# Designing a minibinder for a 2Fe-2S iron-sulfur cluster binding domain-containing protein

Target sequence: MCEIVFIDSAGRETRVEAQDGETVMAAAVRSGIDGIVAQCGGALACGTCHCYVEQPHLDLLPPPSEEEAAMIEFVMEPAANSRLSCQILASSVVDGMRVVVPDSQH

Starting binder: RRHIELFVMVVRRNGLSEREARRFGREVERAVEAGDERRVFRVLERVAPKMIYSESYGFLRRILERIIAER

Folding the sequences together gives this model.
Amino acid sequence: MCEIVFIDSAGRETRVEAQDGETVMAAAVRSGIDGIVAQCGGALACGTCHCYVEQPHLDLLPPPSEEEAAMIEFVMEPAANSRLSCQILASSVVDGMRVVVPDSQH
Amino acid sequence: RRHIELFVMVVRRNGLSEREARRFGREVERAVEAGDERRVFRVLERVAPKMIYSESYGFLRRILERIIAER
């Protein structure tokens, strides 16, 4: 298990316990994180699981696949630390990872 | 080119067949070559009712806008 810290556009932090092998998206959705809509459930078809991952954990993650990288180009307000939360698996490596939720879903 | 292929991929992942998705991709290409922006977005309106993920609409729209801008 690990703890993920979701940060909204107002700076409010929500700490969520995620199980190993659970995606960051799944943890966000079941915990009611408003900015993670995730309609496609990780099918790489919608881009509504877009999030920003803070360092140092960003560099600890496997790099995005070619498909994830192509999708990221077209999310709302892409940045160098943009990831799709459906592609990030929870593990002890990401304990305490800070994930900023985009406000474009408001 | 690369953006058309991304459009086709997203359409296919929304439940359309490869053949149907590529047909819509070709319609987009032809409309862009003709400079017909309205026709490009009419393709999206024809795809949208067939999609299983309604939130893909905005994503596809942004791809099409990029294709138009880069012509």

Every structure and binding effect described here is a computer prediction rather than a measurement.

## The face of the binder's helix 4

In helix 4, the binder's Arg62 hydrogen-bonds to the backbone of the target's Phe74 and rests on Met76, while Ile63 lies against that same phenylalanine. Does changing Arg62 to Met and Ile63 to Tyr improve predicted affinity?

No, predicted affinity drops, and the starting design remains the incumbent. The mutant cannot be placed confidently on the target. Methionine cannot make arginine's hydrogen bond and tyrosine may crowd the site, but either substitution could be responsible.

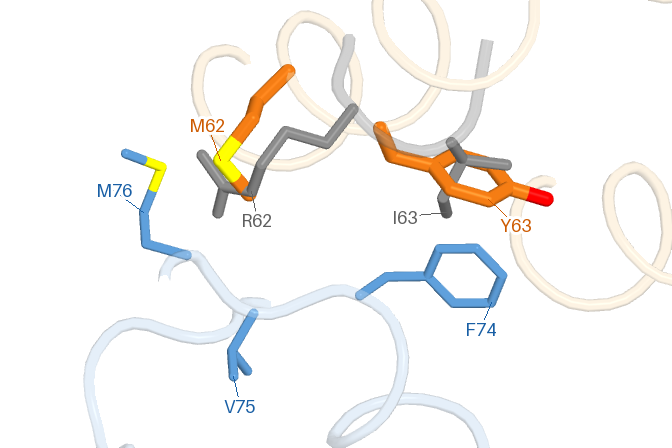
Arg62 to Met and Ile63 to Tyr near the target's Phe74, Val75 and Met76, with old side chains in gray, new ones in orange and target residues in blue. In every panel, a dashed line is a polar contact in that particular model; a bond that most other predictions lack is treated as absent in the text.

The next mutant changes Val10 to Leu in helix 1, and Glu55 to Asp, Ser56 to Ala and Phe59 to Ile in helix 4. On the target, Val10 touches Ala45, Glu55 meets Gln39 and Thr48, Ser56 hydrogen-bonds to the Ala45 backbone, and Phe59 covers Cys46, Gly47, Met71 and Phe74. Is the mutant predicted to attach better?

Yes, it attaches better in the model and becomes the incumbent. Leu10 extends to the target's Met71, Ile59 keeps Met71 and Phe74, Ala56 touches Cys46, and Asp55 retains a backbone hydrogen bond to Gln39. The binder's Asn14 now bonds to the target's Ala45 backbone. A snugger hydrophobic fit is plausible, though no substitution can be credited alone.

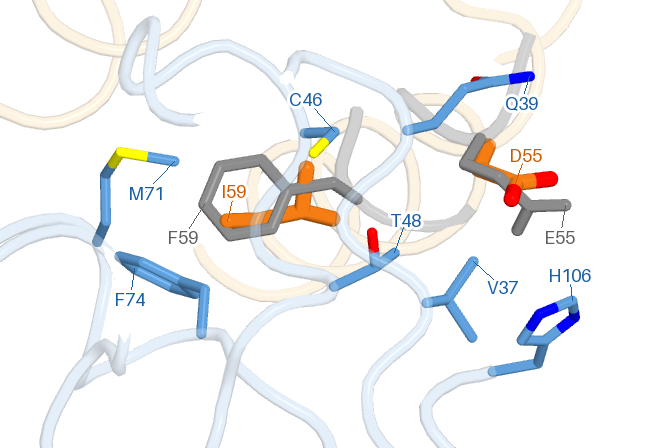
Phe59 to Ile and Glu55 to Asp near the target's Gln39, Thr48, Met71 and Phe74.

Gly58 in helix 4 has no lasting contact with the target. Would Gly58 to Tyr be expected to bind better or worse than the incumbent?

Better, by prediction, so it is kept. The new ring lies against the target's His106, while the binder's Arg13 and Asp55 pack against the target's Leu44 and Thr48, respectively. Tyrosine probably covers previously unused surface, and replacing glycine may also steady the helix.

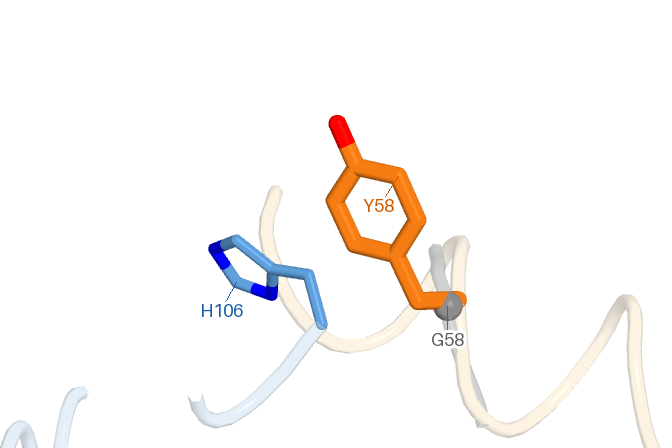
Gly58 to Tyr beside the target's His106.

The binder's Asp55 bonds through its backbone to the target's Gln39 and touches Thr48, while Ala56 rests on the target's Cys46. True or false: with Asp55 to Pro and Ala56 to Glu, predicted binding falls below the incumbent's.

True, it falls far below, and the mutant is dropped. No reliable bound arrangement emerges. Proline has no backbone NH to donate, and glutamate puts a larger, charged group where alanine fitted, so either could disrupt this end of the helix.

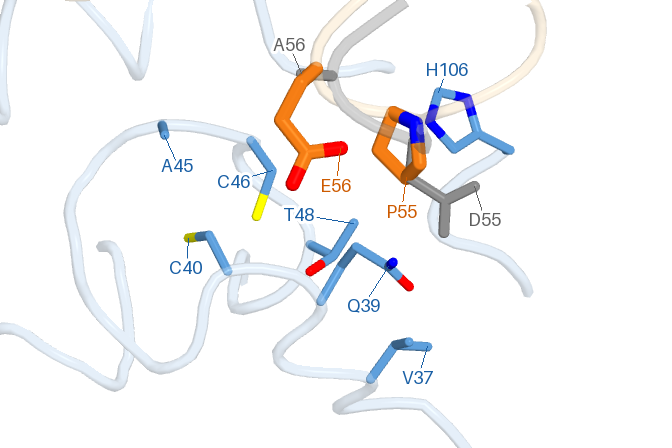
Asp55 to Pro and Ala56 to Glu near the target's Gln39, Cys46 and Thr48.

## Outlying positions and the patch around the target's Phe74

Val47, in the binder's helix 3, makes no steady contact with the target. Does Val47 to Ile improve predicted affinity?

No, predicted affinity is steady, and the incumbent stays. Isoleucine is also out of contact, so this conservative change apparently matters little by itself.

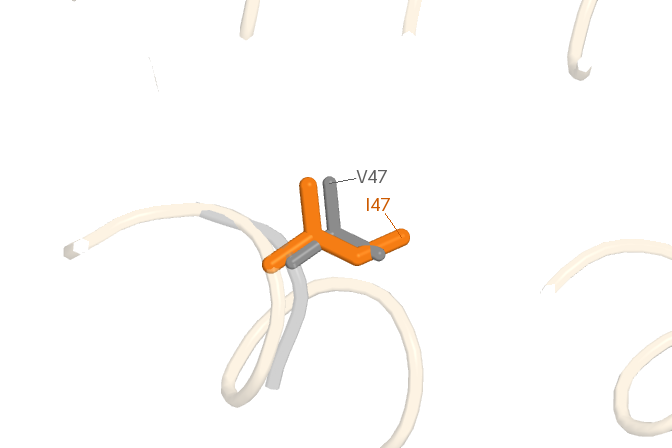
Val47 to Ile, with no target residue close enough to draw.

Ser54, at the start of helix 4, hydrogen-bonds to the target's Gln39 through both backbone and side chain. Glu33 in helix 2 and Ile67 in helix 4 have no regular target partner. After Glu33 to Arg, Ser54 to Pro and Ile67 to Met, is the binder predicted to attach better?

Yes, the modelled attachment improves, and all three are carried forward. Pro54 only grazes the target's Gln39, Arg33 and Met67 stay out of contact, and the binder's Leu6 gains the target's Met71. Proline often suits the start of a helix, which might offset the lost bonds, but its share of the gain is unknown.

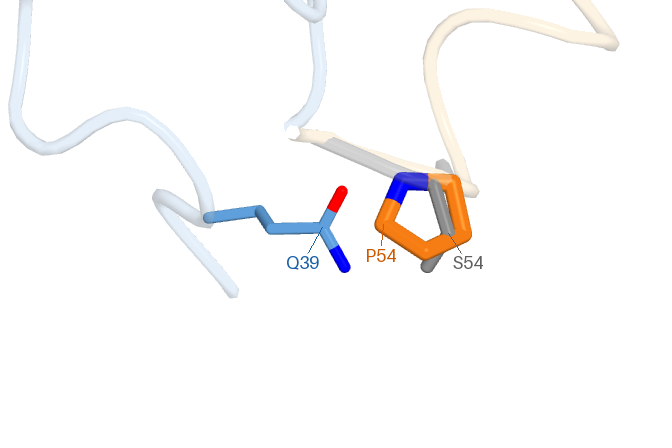
Ser54 to Pro beside the target's Gln39.

The binder's Leu6, Ile59, Arg62 and Ile63 all touch the target's Phe74. Leu6 also reaches Ala70 and Met71, Ile59 reaches Met71, and Arg62 reaches Met76. Would a mutant with Leu6 to Gly, Ile59 to Leu, Arg62 to Glu and Ile63 to Tyr be predicted to bind better or worse?

Far worse, according to the prediction, so the incumbent stands. Gly6 scarcely reaches the target, and Glu62 loses hold of it. Leu59 shifts to the target's Gly47, Val75, Met76 and His106, while Tyr63 meets Glu73 and Phe74. The binder's His3 leaves the target's Phe74, and Arg66 loses its salt bridge to Glu73. New contacts elsewhere apparently cannot make up for disturbing this patch.

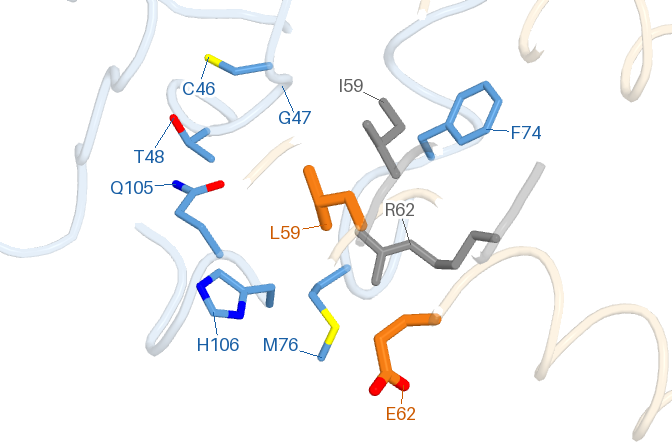
Ile59 to Leu and Arg62 to Glu near the target's Gly47, Phe74, Met76 and His106.

## The target's loops around Gln39, Ala45 and His106

The binder's terminal Arg1 brushes the target's Glu73, and Tyr53, in the loop before helix 4, lies across the target's Gln39, Cys40 and Ala45. True or false: Arg1 to Ala with Tyr53 to Phe weakens predicted binding.

False; it is predicted to bind just as well, and the incumbent is retained. Ala1 loses the faint contact, while Phe53 keeps all of tyrosine's partners. The ring seems to matter more than its hydroxyl.

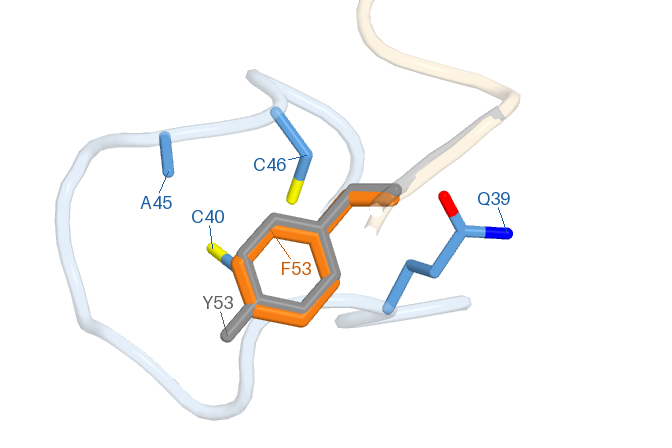
Tyr53 to Phe near the target's Gln39, Cys40 and Ala45.

The binder's Tyr58 rests on the target's His106. Does Tyr58 to Phe raise predicted affinity?

No, computed affinity is about the same, and tyrosine stays. Phenylalanine still meets the histidine, suggesting that this hydroxyl is dispensable too. Next door, the binder's Ile59 trades the target's Met71 for Gly47 and Val75.

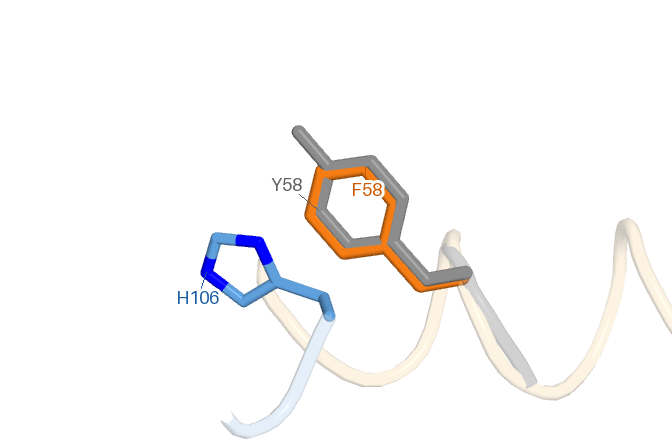
Tyr58 to Phe beside the target's His106.

On the target, the binder's Asn14 bonds to the Ala45 backbone, Pro54 skims Gln39, Ile59 touches Met71 and Phe74, and Ile63 touches Phe74. After Asn14 to Leu, Pro54 to Ser, Ile59 to Leu and Ile63 to Val, is the binder expected to attach better?

No, it is predicted to attach far less well and is set aside. Its position on the target is too uncertain to read contacts from. Leu14 cannot supply asparagine's hydrogen bond, and the reshaped side chains at 59 and 63 may fit poorly, but these effects cannot be separated.

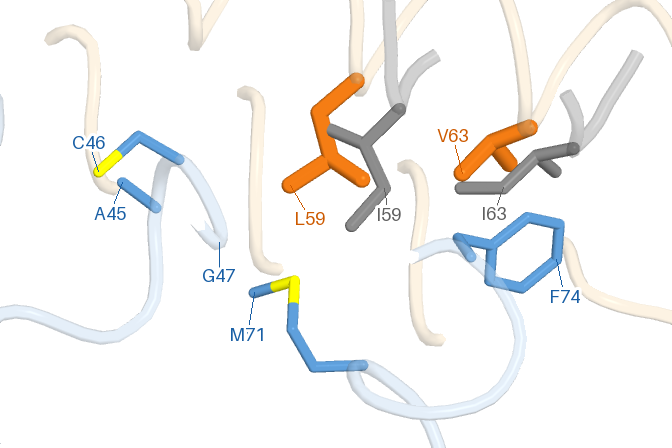
Ile59 to Leu and Ile63 to Val near the target's Gly47, Met71 and Phe74.

The binder's Asp55 contacts the target's Gln39 and Thr48, and Tyr58 covers the target's His106. Would Asp55 to Ser with Tyr58 to Leu bind better or worse in the model?

Much worse in the model, leaving the incumbent in place. Ser55 adds a hydrogen bond to the target's Gln39 but loses Thr48, and Leu58 still touches His106. The binder's Arg13 and Ile59 slip off the target's Ala45 and Met71, respectively. Losing either the acid or the flat ring may loosen the fit, despite the added bond.

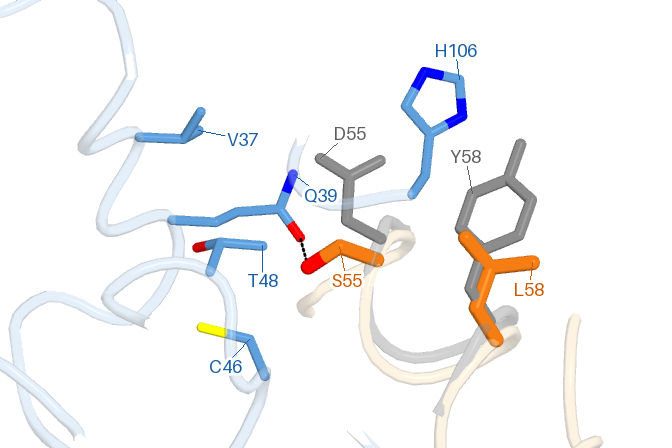
Asp55 to Ser and Tyr58 to Leu near the target's Gln39, Thr48 and His106.

The binder's Tyr53 spans the target's Gln39, Cys40 and Ala45, while Arg62 holds the target's Phe74 and Met76. True or false: with Tyr53 to Val and Arg62 to Met, the binder is no longer predicted to match the incumbent.

True, predicted binding is far weaker, and neither is kept. Val53 falls short of the target's Ala45, which the binder's Arg13 also leaves. Met62 touches the target's Phe74 but loses the hydrogen bond and Met76. Both sites plausibly suffer.

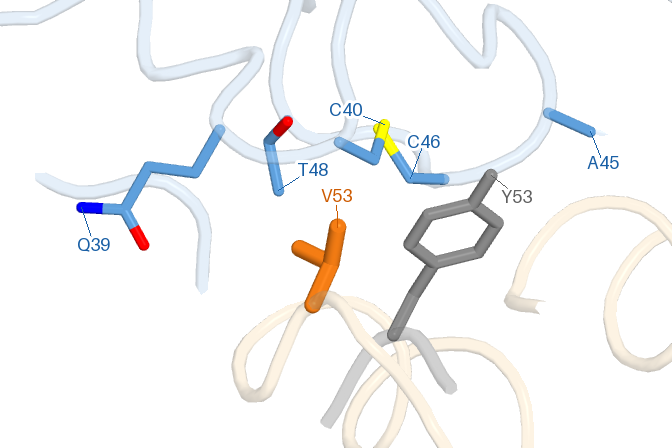
Tyr53 to Val near the target's Gln39, Cys40 and Ala45.

## The binder's helix 1 and its surroundings

Arg1, just ahead of helix 1, only grazes the target's Glu73, and Ile59 sits against the target's Met71 and Phe74. Does Arg1 to Pro with Ile59 to Met improve predicted affinity?

Yes, predicted affinity improves, giving a new incumbent. Pro1 settles on the target's Ala70, and Met59 adds Val75 to isoleucine's partners. Flexible, unbranched methionine may follow this hydrophobic surface more closely, though proline could contribute as well.

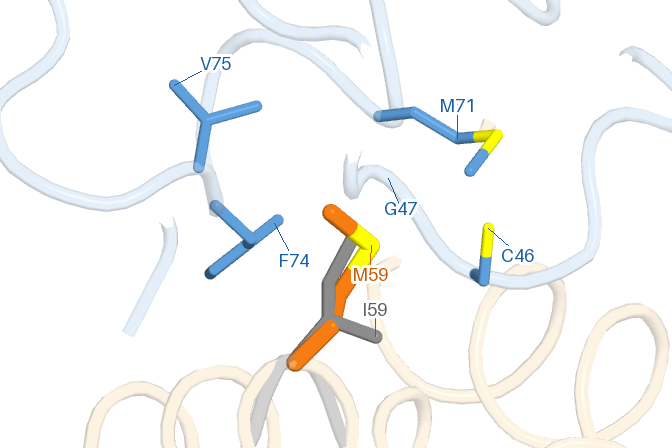
Ile59 to Met near the target's Met71, Phe74 and Val75.

Neither Arg46 nor Val47, both in the binder's helix 3, steadily touches the target. After Arg46 to Glu and Val47 to Ile, is attachment predicted to be better?

No, it is modelled about as before, and the pair is not adopted. Both new residues remain off the interface, which probably explains why even a charge reversal makes little difference.

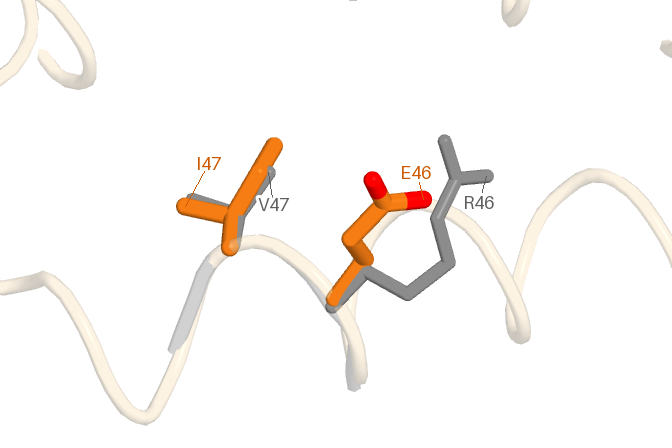
Arg46 to Glu and Val47 to Ile, with no target residue near enough to show.

Glu5 in helix 1, like Val47, lacks a stable target contact. Would Glu5 to Asp with Val47 to Ile be predicted to bind better or worse?

Better, by prediction, and both join the incumbent. Neither new residue engages the target. The binder's Arg62 picks up packing against the target's Met76, but earlier designs show that too, so contacts do not really explain the gain. Since Val47 to Ile is neutral in the earlier mutants, Asp5 or the combination is the likelier cause.

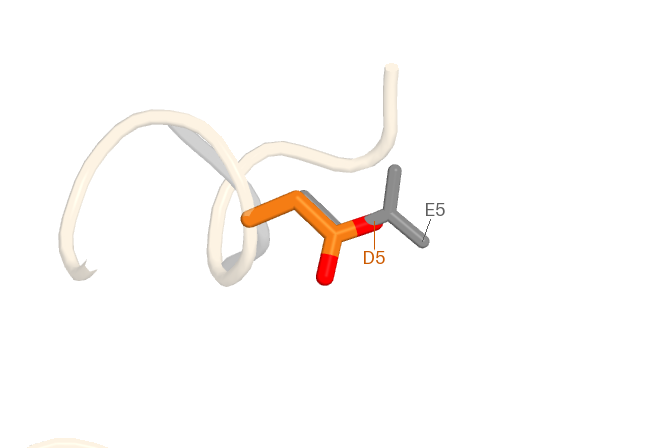
Glu5 to Asp, with no target residue within drawing range.

The binder's Asn14 bonds to the backbone of the target's Ala45, and Arg62 bonds to that of Phe74 while touching Met76. True or false: Asn14 to Gln with Arg62 to Ile lowers predicted binding.

True, it is predicted to bind far less well, so the incumbent holds. Gln14 preserves its hydrogen bond, whereas Ile62 keeps only packing against the target's Phe74. That points toward the loss of arginine, although the longer glutamine may also strain the fit.

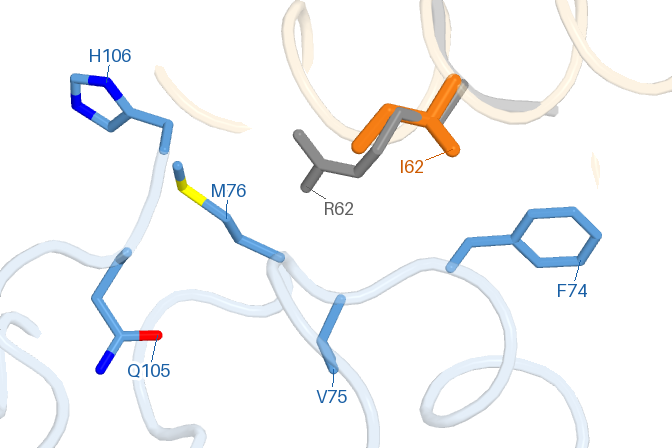
Arg62 to Ile near the target's Phe74, Val75 and Met76.

The binder's Arg13 forms a salt bridge with the target's Glu67, bonds to the Leu44 backbone and touches Ala45. Tyr53 rests on the target's Gln39, Cys40 and Ala45. Does Arg13 to Met with Tyr53 to Phe improve predicted affinity?

No, predicted affinity drops, and the incumbent is unchanged. Met13 keeps only the target's Ala45, and the binder's Met9 loses the target's Glu67. Phe53 retains its contacts and was tolerated earlier, so arginine's missing polar interactions are the probable cause.

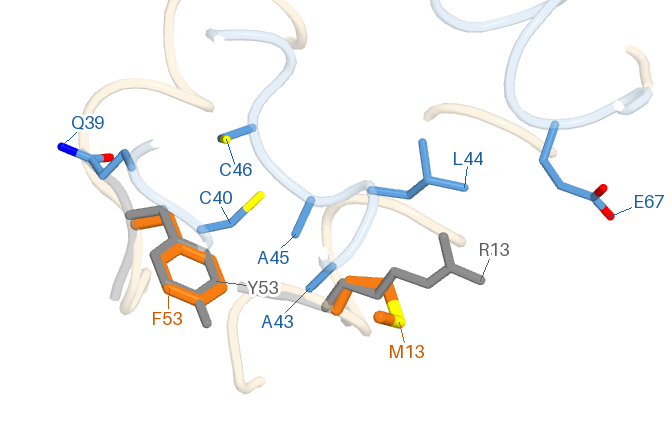
Arg13 to Met and Tyr53 to Phe near the target's Gln39, Leu44, Ala45 and Glu67.

## The whole interface

The best design is the mutant that adds Glu5 to Asp and Val47 to Ile to the earlier retained substitutions. It has a confidently modelled interface and is predicted to bind far better than the starting binder.

Final binder: PRHIDLFVMLVRRNGLSEREARRFGREVERAVRAGDERRVFRVLERIAPKMIYPDAYYMLRRILERMIAER

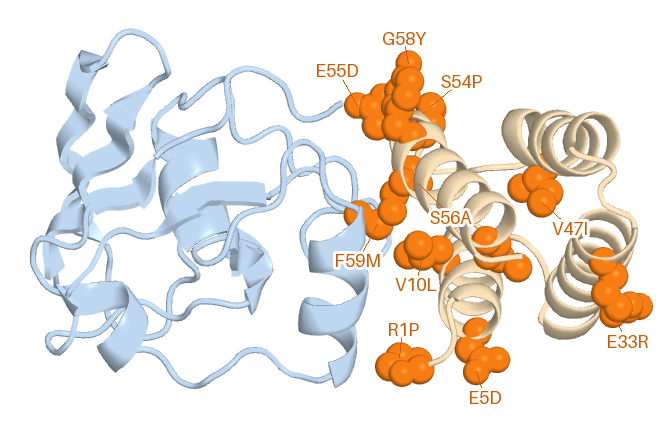
The final complex, with the target in pale blue, the binder in pale orange and side chains that differ from the start as orange spheres.

The predictions favor hydrophobic cover for the target's Ala70, Met71, Phe74 and Val75, supplied by the binder's Leu6, Leu10, Met59 and Ile63, with Pro1 and His3 alongside. They also favor aromatic rings at binder positions 53 and 58, against the target's Gln39, Cys40 and Ala45 and against His106, respectively. Tyrosine and phenylalanine fare alike at both.

Polar anchors surround this packing. The binder's Arg13 holds the target's Glu67 and Leu44 backbone, Asn14 the Ala45 backbone, Arg62 the Phe74 backbone, and Arg66 Glu73. At the start of helix 4, the favored run is Pro54, Asp55 and a small Ala56, facing the target's Gln39 and Cys46.

The predictions argue against replacing Arg13 or Arg62, giving up either aromatic ring, or putting proline at 55 with glutamate at 56. Glycine at 6, leucine at 14 or 59, and tyrosine or valine at 63 also appear only in mutants predicted to bind worse. All these warnings come from combined substitutions, so they are firmer for the combinations than for any single residue.